The starting design is a nanobody that sits against a largely helical patch of its target, a group 1 truncated hemoglobin from Actinospica.

Target sequence: METGQLATASFYERIGGGPALQLAVGEFYELVLADEELKGFFAETDLAQLKKHQAALLASVLGGPSAYAGRDMVDAHAGLGITERQFLLVRDYLLSVLWKLHVPVDIIDAVTSTVLSLKGSIVTA

Starting nanobody: EVQLVESGGGLVQPGGSLRLSCAASDYTFTILLMGWYRQAPGKGREFVAAINHRGVTVYADSVKGRFTISRDNSKNTVYLQMNSLRAEDTAVYYCAALVTSPRIYEYWGQGTQVTVSS

A model of the two together, with the target as the first chain:
């Protein structure tokens, strides 16, 4: 029997790849769009396209298929007047969904760190 | 380190109700989320419900409409009201918390047994 080195699965592979990410993004936006404080930010947004970009960004962050989506996220938030409170509320909704979907805590930590690294580019108010 | 203390488990007949509680101690961390998981014999641990600091809740589909998670305004204590209990709800129920300082950590209680049996 081969006892070779254990393959290191990316976080993307460990959570179930693209289908798992699409589920998480969908549930995340259900929570965000139900929140009266946040839903107005999306009134003129193509949500189907936004969800695709968010899933691609998360896939890239988690070591999945490489796609350029990070700069689109920053550009999409420009001029919205997002406060730190609103940003952290969005972060908390994402955490709730990841926890509900049984995402391991090390992956939750990695995603959270990436999201927080974008705060300076997203929070303008 | 966060310590989580559960109470409220027990034996109940089908259709009955129980209320679980979980108190968190050691406030050196910021608690982002508290909730409940359960594990029946021979099965994996299953998410039940969670609540964040704004009172926003999420539920597993299997318990929606029957279970309600809430928190005490004094903070760091959460409750799980379990109504219309069924045999398949029999499990050890674990309180869990997601915290930050500044990394994300997950802490678990010791579990409390809920048995639904006629």
């Amino acid at each position: 029997m081969e006892t070779g080195q254990l393959a290191t699965a990316s976080f993307y592979e460990r959570i179930g790849g693209g289908p798992a990410l699409q589920l998480a993004v969908g549930e995340f936006y259900e929570l965000v769009l139900a929140d009266e404080e946040l839903k107005g930010f999306f009134a003129e947004t193509d949500l189907a396209q936004l969800k695709k970009h968010q899933a691609a960004l998360l896939a890239s962050v988690l070591g999945g298929p490489s796609a350029y989506a990070g700069r689109d996220m920053v550009d999409a938030h420009a001029g919205l007047g997002i406060t730190e409170r609103q940003f952290l509320l969005v972060r908390d909704y994402l955490l709730s969904v990841l926890w509900k979907l049984h995402v391991p805590v090390d992956i939750i930590d990695a995603v959270t760190s990436t999201v927080l690294s974008l705060k300076g580019s997203i929070v303008t108010a | 380190e966060v310590q989580l203390v559960e109470s409220g488990g027990g034996l109940v007949q089908p259709g009955g109700s129980l209320r679980l509680s979980c108190a968190a101690s050691d406030y050196t961390f910021t608690i982002l989320l508290m909730g409940w998981y359960r594990q029946a014999p021979g099965k994996g641990r299953e998410f039940v419900a969670a609540i964040n600091h704004r009172g926003v809740t999420v539920y597993a589909d299997s318990v929606k409409g029957r279970f309600t998670i809430s928190r005490d305004n004094s903070k760091n204590t959460v409750y799980l009201q379990m109504n219309s209990l069924r045999a398949e709800d029999t499990a050890v129920y674990y309180c869990a918390a997601l915290v930050t300082s500044p990394r994300i950590y997950e802490y678990w209680g010791q579990g409390t047994q809920v048995t639904v049996s006629s």

Residues are numbered sequentially along each chain, not by an antibody scheme. All three binding loops (CDR1, CDR2 and CDR3) meet the target, as does part of the framework. Binder residues Leu33, Tyr37, Ala50, Ala96, Leu98 and Glu106 gather around the target's Trp99. CDR2 runs past target residues Asp92, Ser96 and Lys100, while CDR3 reaches target Asp109 and Thr112.

Every structure and binding effect here comes from computation rather than measurement. Each mutant is compared with the working design, meaning the best one so far.

Problem: What happens when binder Leu98, in CDR3, is swapped to Tyr?

Solution: The mutant ranks far lower. Leucine rests against the target's Trp99, but with tyrosine the nanobody cannot be placed reliably, so there are no new contacts to read. The larger, stiffer side chain may simply not fit.

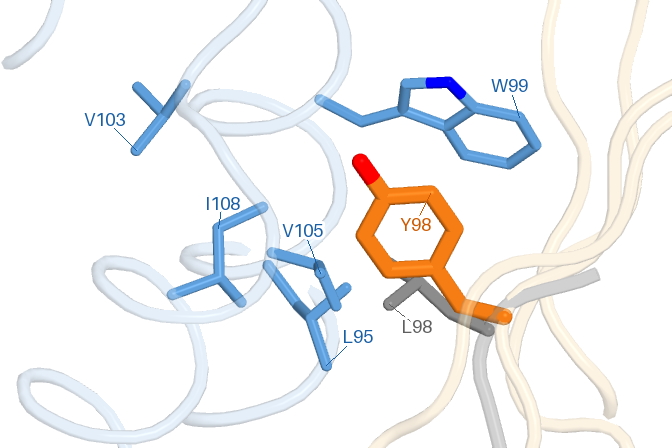
Leu98 to Tyr, with the old side chain in gray, the new one in orange, and target residues including Leu95, Trp99 and Ile108 in blue. Each close-up shows one of several predicted models, with close polar atoms joined by dashes; a bond that most other predictions lack is treated as absent in the text.

Problem: How does the neighbouring binder swap, Ala97 to Gln, fare?

Solution: Predicted affinity decreases sharply. Alanine only grazes target Trp99, and the glutamine mutant has no dependable bound arrangement. A long polar side chain might disturb the base of CDR3, though the contacts cannot confirm this.

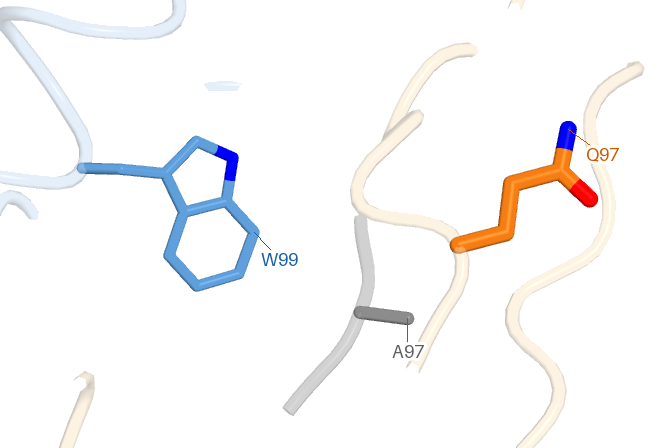
Ala97 to Gln, shown with target Trp99.

Problem: In the binder's CDR1, what does Leu32 to Tyr do?

Solution: The modelled interaction gets weaker. Leucine lies at the edge of contact with target Arg91, Asp92 and Leu95. Tyrosine settles against Asp92, but binder Val58 loses touch with target Ser96, suggesting that making room for the ring has a cost elsewhere.

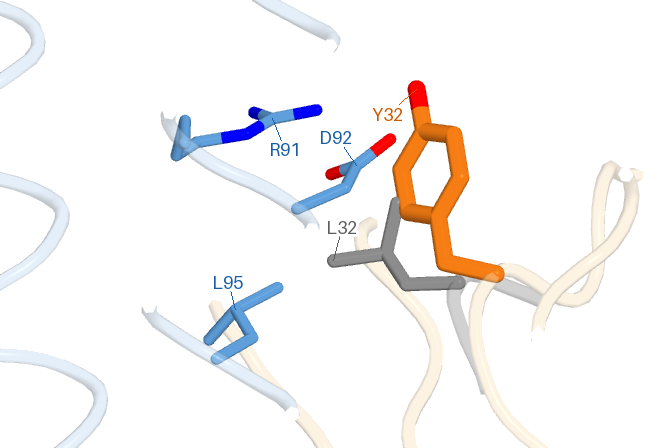
Leu32 to Tyr, beside target Arg91, Asp92 and Leu95.

Problem: What about binder Leu32 to Phe, the same ring without the hydroxyl?

Solution: This mutant also underperforms in silico. Phenylalanine leans on target Arg91 and Leu95, which leucine only brushes, and binder Val58 gains contact with target Lys100. These gains do not explain the result, but the two mutants together suggest that aromatic rings suit this position poorly.

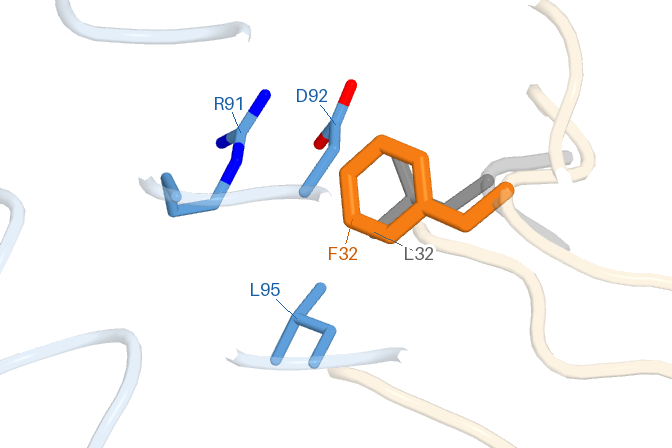
Leu32 to Phe, beside target Arg91, Asp92 and Leu95.

Problem: In CDR2, how does binder Asn52 to Thr turn out?

Solution: The modelled interface improves, and this mutant becomes the working design. Asparagine hardly engages target Asp92, whereas threonine nestles against it and forms a hydrogen bond. Its short, branched side chain probably holds the hydroxyl where the aspartate can accept that bond.

Other contacts shift too. Binder Leu32, Phe47 and Val56 gain contact with target Leu95, Trp99 and Asp92, respectively, and binder Arg54 is no longer near the like charge of target Arg85. Binder Val58 does lose contact with target Leu31.

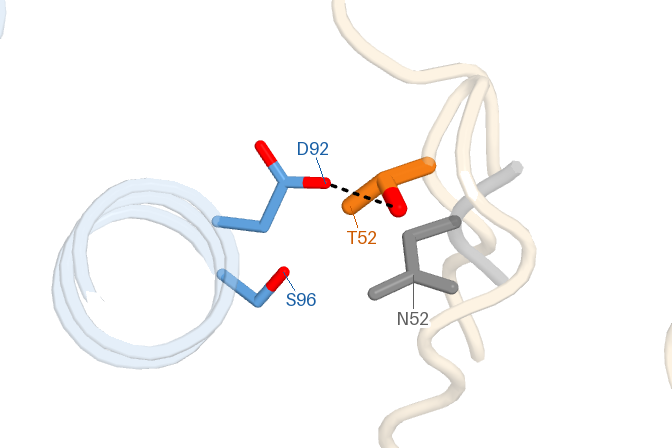
Asn52 to Thr, shown with target Asp92 and Ser96.

Problem: With Thr52 in place, what follows from binder Glu106 to Phe in CDR3?

Solution: The modelled interaction gets much weaker. Glutamate hydrogen-bonds to target Trp99 and touches target Val105. Phenylalanine touches both but cannot make the bond, and binder Val56 parts from target Asp92. A bulky nonpolar ring seems a poor substitute for the tryptophan's polar partner.

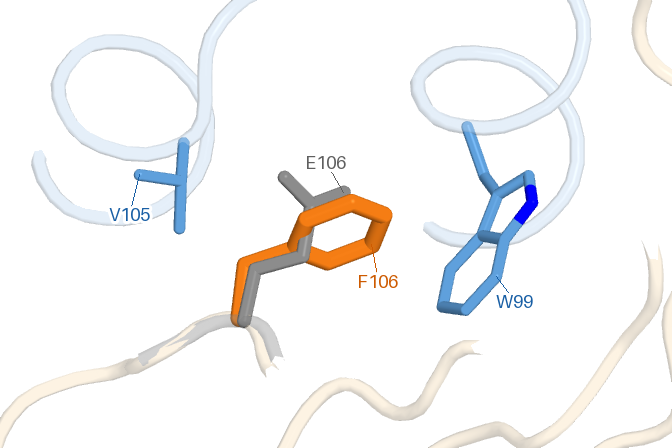
Glu106 to Phe, with target Trp99 and Val105.

Problem: How does binder Glu106 to Gln compare, keeping the shape but removing the charge?

Solution: It ranks lower than the working design, though the drop is smaller than with phenylalanine. Glutamine lies against target Trp99 and Val105, yet the hydrogen bond is again missing. Binder Leu98 also loses target Leu95, and binder Lys64 comes near the similarly charged target Lys100. A charged carboxylate is generally a better hydrogen-bond acceptor than an amide, which may explain the preference for glutamate.

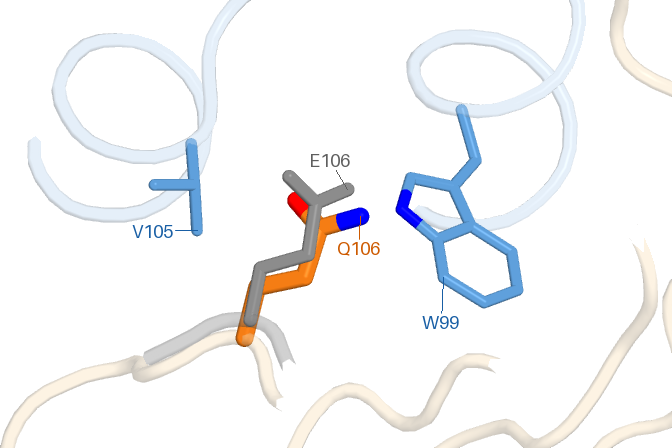
Glu106 to Gln, with target Trp99 and Val105.

Problem: Binder Gly35, in CDR1, has no side chain. What is the effect of Gly35 to Tyr?

Solution: The modelled interface deteriorates severely. Glycine makes only glancing contact with target Trp99, and with tyrosine no trustworthy complex emerges. The added ring may take up space that the tryptophan needs.

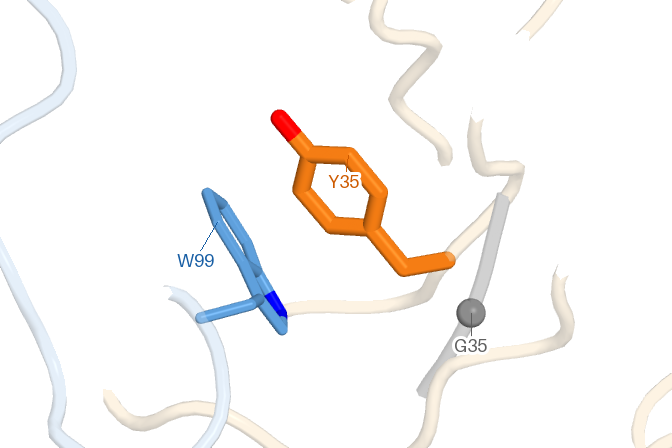
Gly35 to Tyr, near target Trp99.

Problem: What does a flexible, charged side chain do there, as in binder Gly35 to Arg?

Solution: Predicted affinity again decreases steeply. Glycine's light touch on target Trp99 gives way to an uncertain placement of the whole nanobody. Flexibility apparently does not make up for arginine's size, and its charge could be costly to bury.

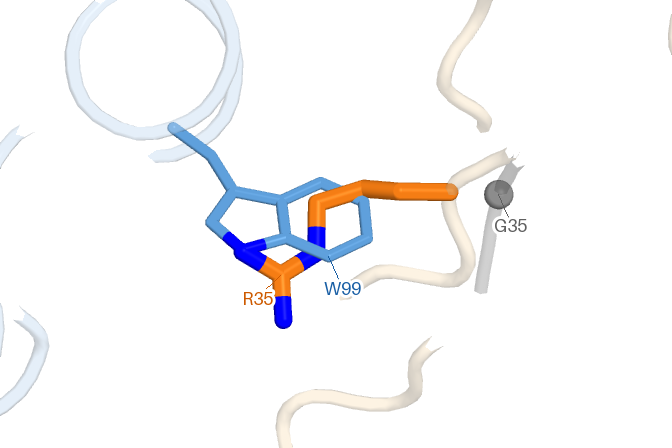
Gly35 to Arg, laid onto the working design's pose, with target Trp99.

Problem: How does binder Gly35 to Trp fare?

Solution: It underperforms badly in silico, again without a credible binding position. Tyrosine, arginine and tryptophan differ in chemistry but are all large, so crowding near target Trp99 is the simplest inference. Small replacements remain untested.

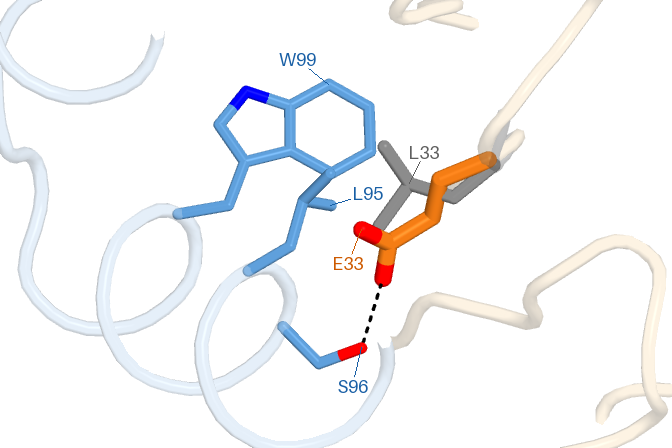
Gly35 to Trp, near target Trp99.

Problem: Still in CDR1, what comes of binder Leu33 to Glu?

Solution: The mutant ranks lower. Like leucine, glutamate contacts target Leu95, Ser96 and Trp99, and it adds a hydrogen bond to Ser96. However, binder Phe47 loses target Trp99, and binder Lys64 approaches target Lys100. The new bond probably cannot repay the cost of stripping water from a charge in such nonpolar surroundings.

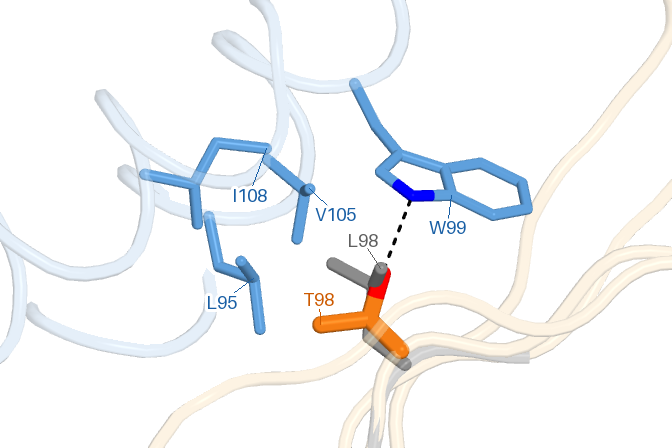
Leu33 to Glu, with target Leu95, Ser96 and Trp99.

Problem: Back in CDR3, what happens with a smaller side chain, binder Leu98 to Thr?

Solution: The modelled interaction gets weaker. In the working design, leucine fits against target Leu95, Trp99 and Ile108. Threonine trades this packing for a hydrogen bond to Trp99, and binder Val56 loses target Asp92. Taken with the tyrosine mutant, this suggests that the position favors a medium-sized hydrophobic residue.

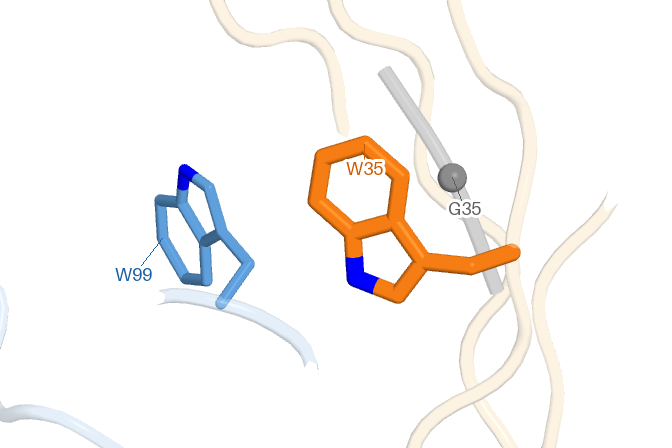
Leu98 to Thr, among target Leu95, Trp99, Val105 and Ile108.

Problem: Binder Ile104 to Val removes a single carbon from CDR3. What is the result?

Solution: Predicted affinity decreases. Valine keeps isoleucine's backbone hydrogen bond to target Asp109 and its contact with Asp109 and Thr112, so the local contacts offer no explanation. Farther away, binder Leu32 loses target Leu95, while target Asp92 loses its hydrogen bond with binder Thr52 and its contact with binder Val56. The shorter side chain may alter how the whole nanobody sits.

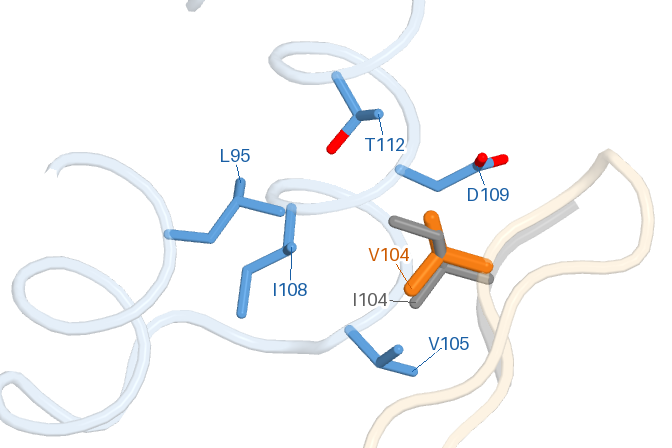
Ile104 to Val, with target residues including Val105, Asp109 and Thr112.

Problem: What does binder Thr57 to Ile do in CDR2?

Solution: The mutant outperforms the working design in silico, so Ile57 is carried forward alongside Thr52. Neither threonine nor isoleucine makes lasting contact with the target, but the adjacent binder Val58 regains contact with target Leu31. The benefit is presumably indirect, perhaps through the positioning of this stretch of CDR2.

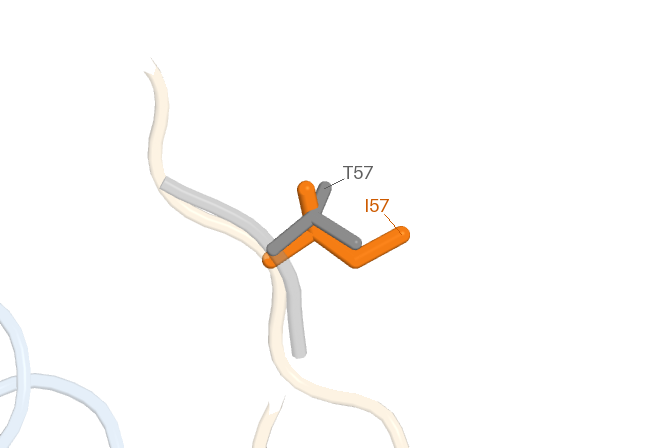
Thr57 to Ile, with no target residue near enough to draw.

Problem: Nearby in CDR2, how does binder Tyr59 to Trp fare?

Solution: The ranking is essentially unchanged, and the working design keeps tyrosine. Both residues hydrogen-bond to target Lys100 through their backbone, which may be why exchanging the rings matters little. Binder Val58 gains contact with that lysine, without a clear benefit.

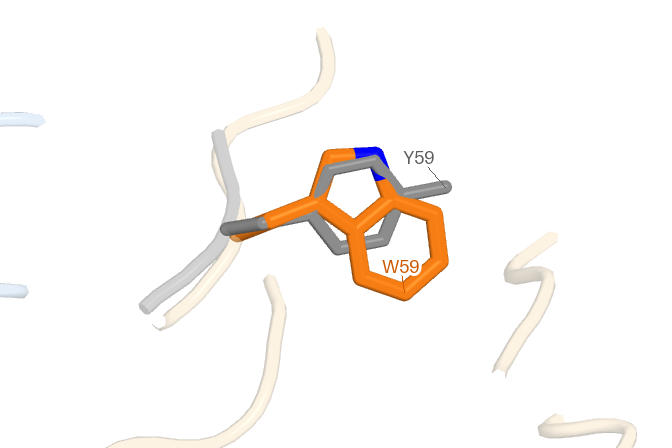
Tyr59 to Trp, with no target residue near enough to draw.

The best design overall combines Asn52 to Thr with Thr57 to Ile. It ranks far higher than the starting nanobody, and its interface is predicted with confidence.

Final nanobody: EVQLVESGGGLVQPGGSLRLSCAASDYTFTILLMGWYRQAPGKGREFVAAITHRGVIVYADSVKGRFTISRDNSKNTVYLQMNSLRAEDTAVYYCAALVTSPRIYEYWGQGTQVTVSS

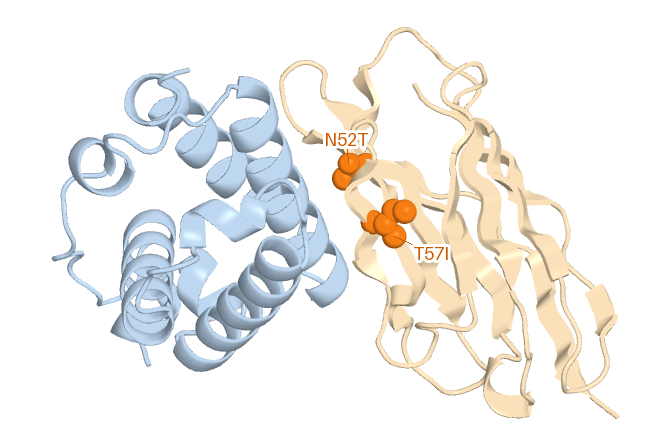
The final complex, with the target in pale blue, the binder in pale orange and the changed side chains as orange spheres.

The predictions favor a binder that surrounds the target's Trp99 without crowding it. Binder Leu33 and Leu98 supply medium-sized hydrophobic side chains, framework Tyr37, Phe47 and Trp108 add aromatic surfaces, and Gly35, Ala50, Ala96 and Ala97 are small enough to leave room. Glutamate is the preferred residue among those tried at binder position 106, where it hydrogen-bonds to the tryptophan.

Around this centre, the favored design meets target Asp92 with a hydrogen bond from Thr52 and a salt bridge from Arg54. It holds target Asp109 through a salt bridge from Arg103 and the backbone of Ile104. Isoleucine is preferred over valine at that position, and over threonine at binder position 57, just outside the interface.

The predictions disfavor large side chains at binder positions 35 and 97, aromatic rings at 32, 98 and 106, a negative charge at 33, and giving up the hydrophobic packing of Leu98 for a hydrogen bond.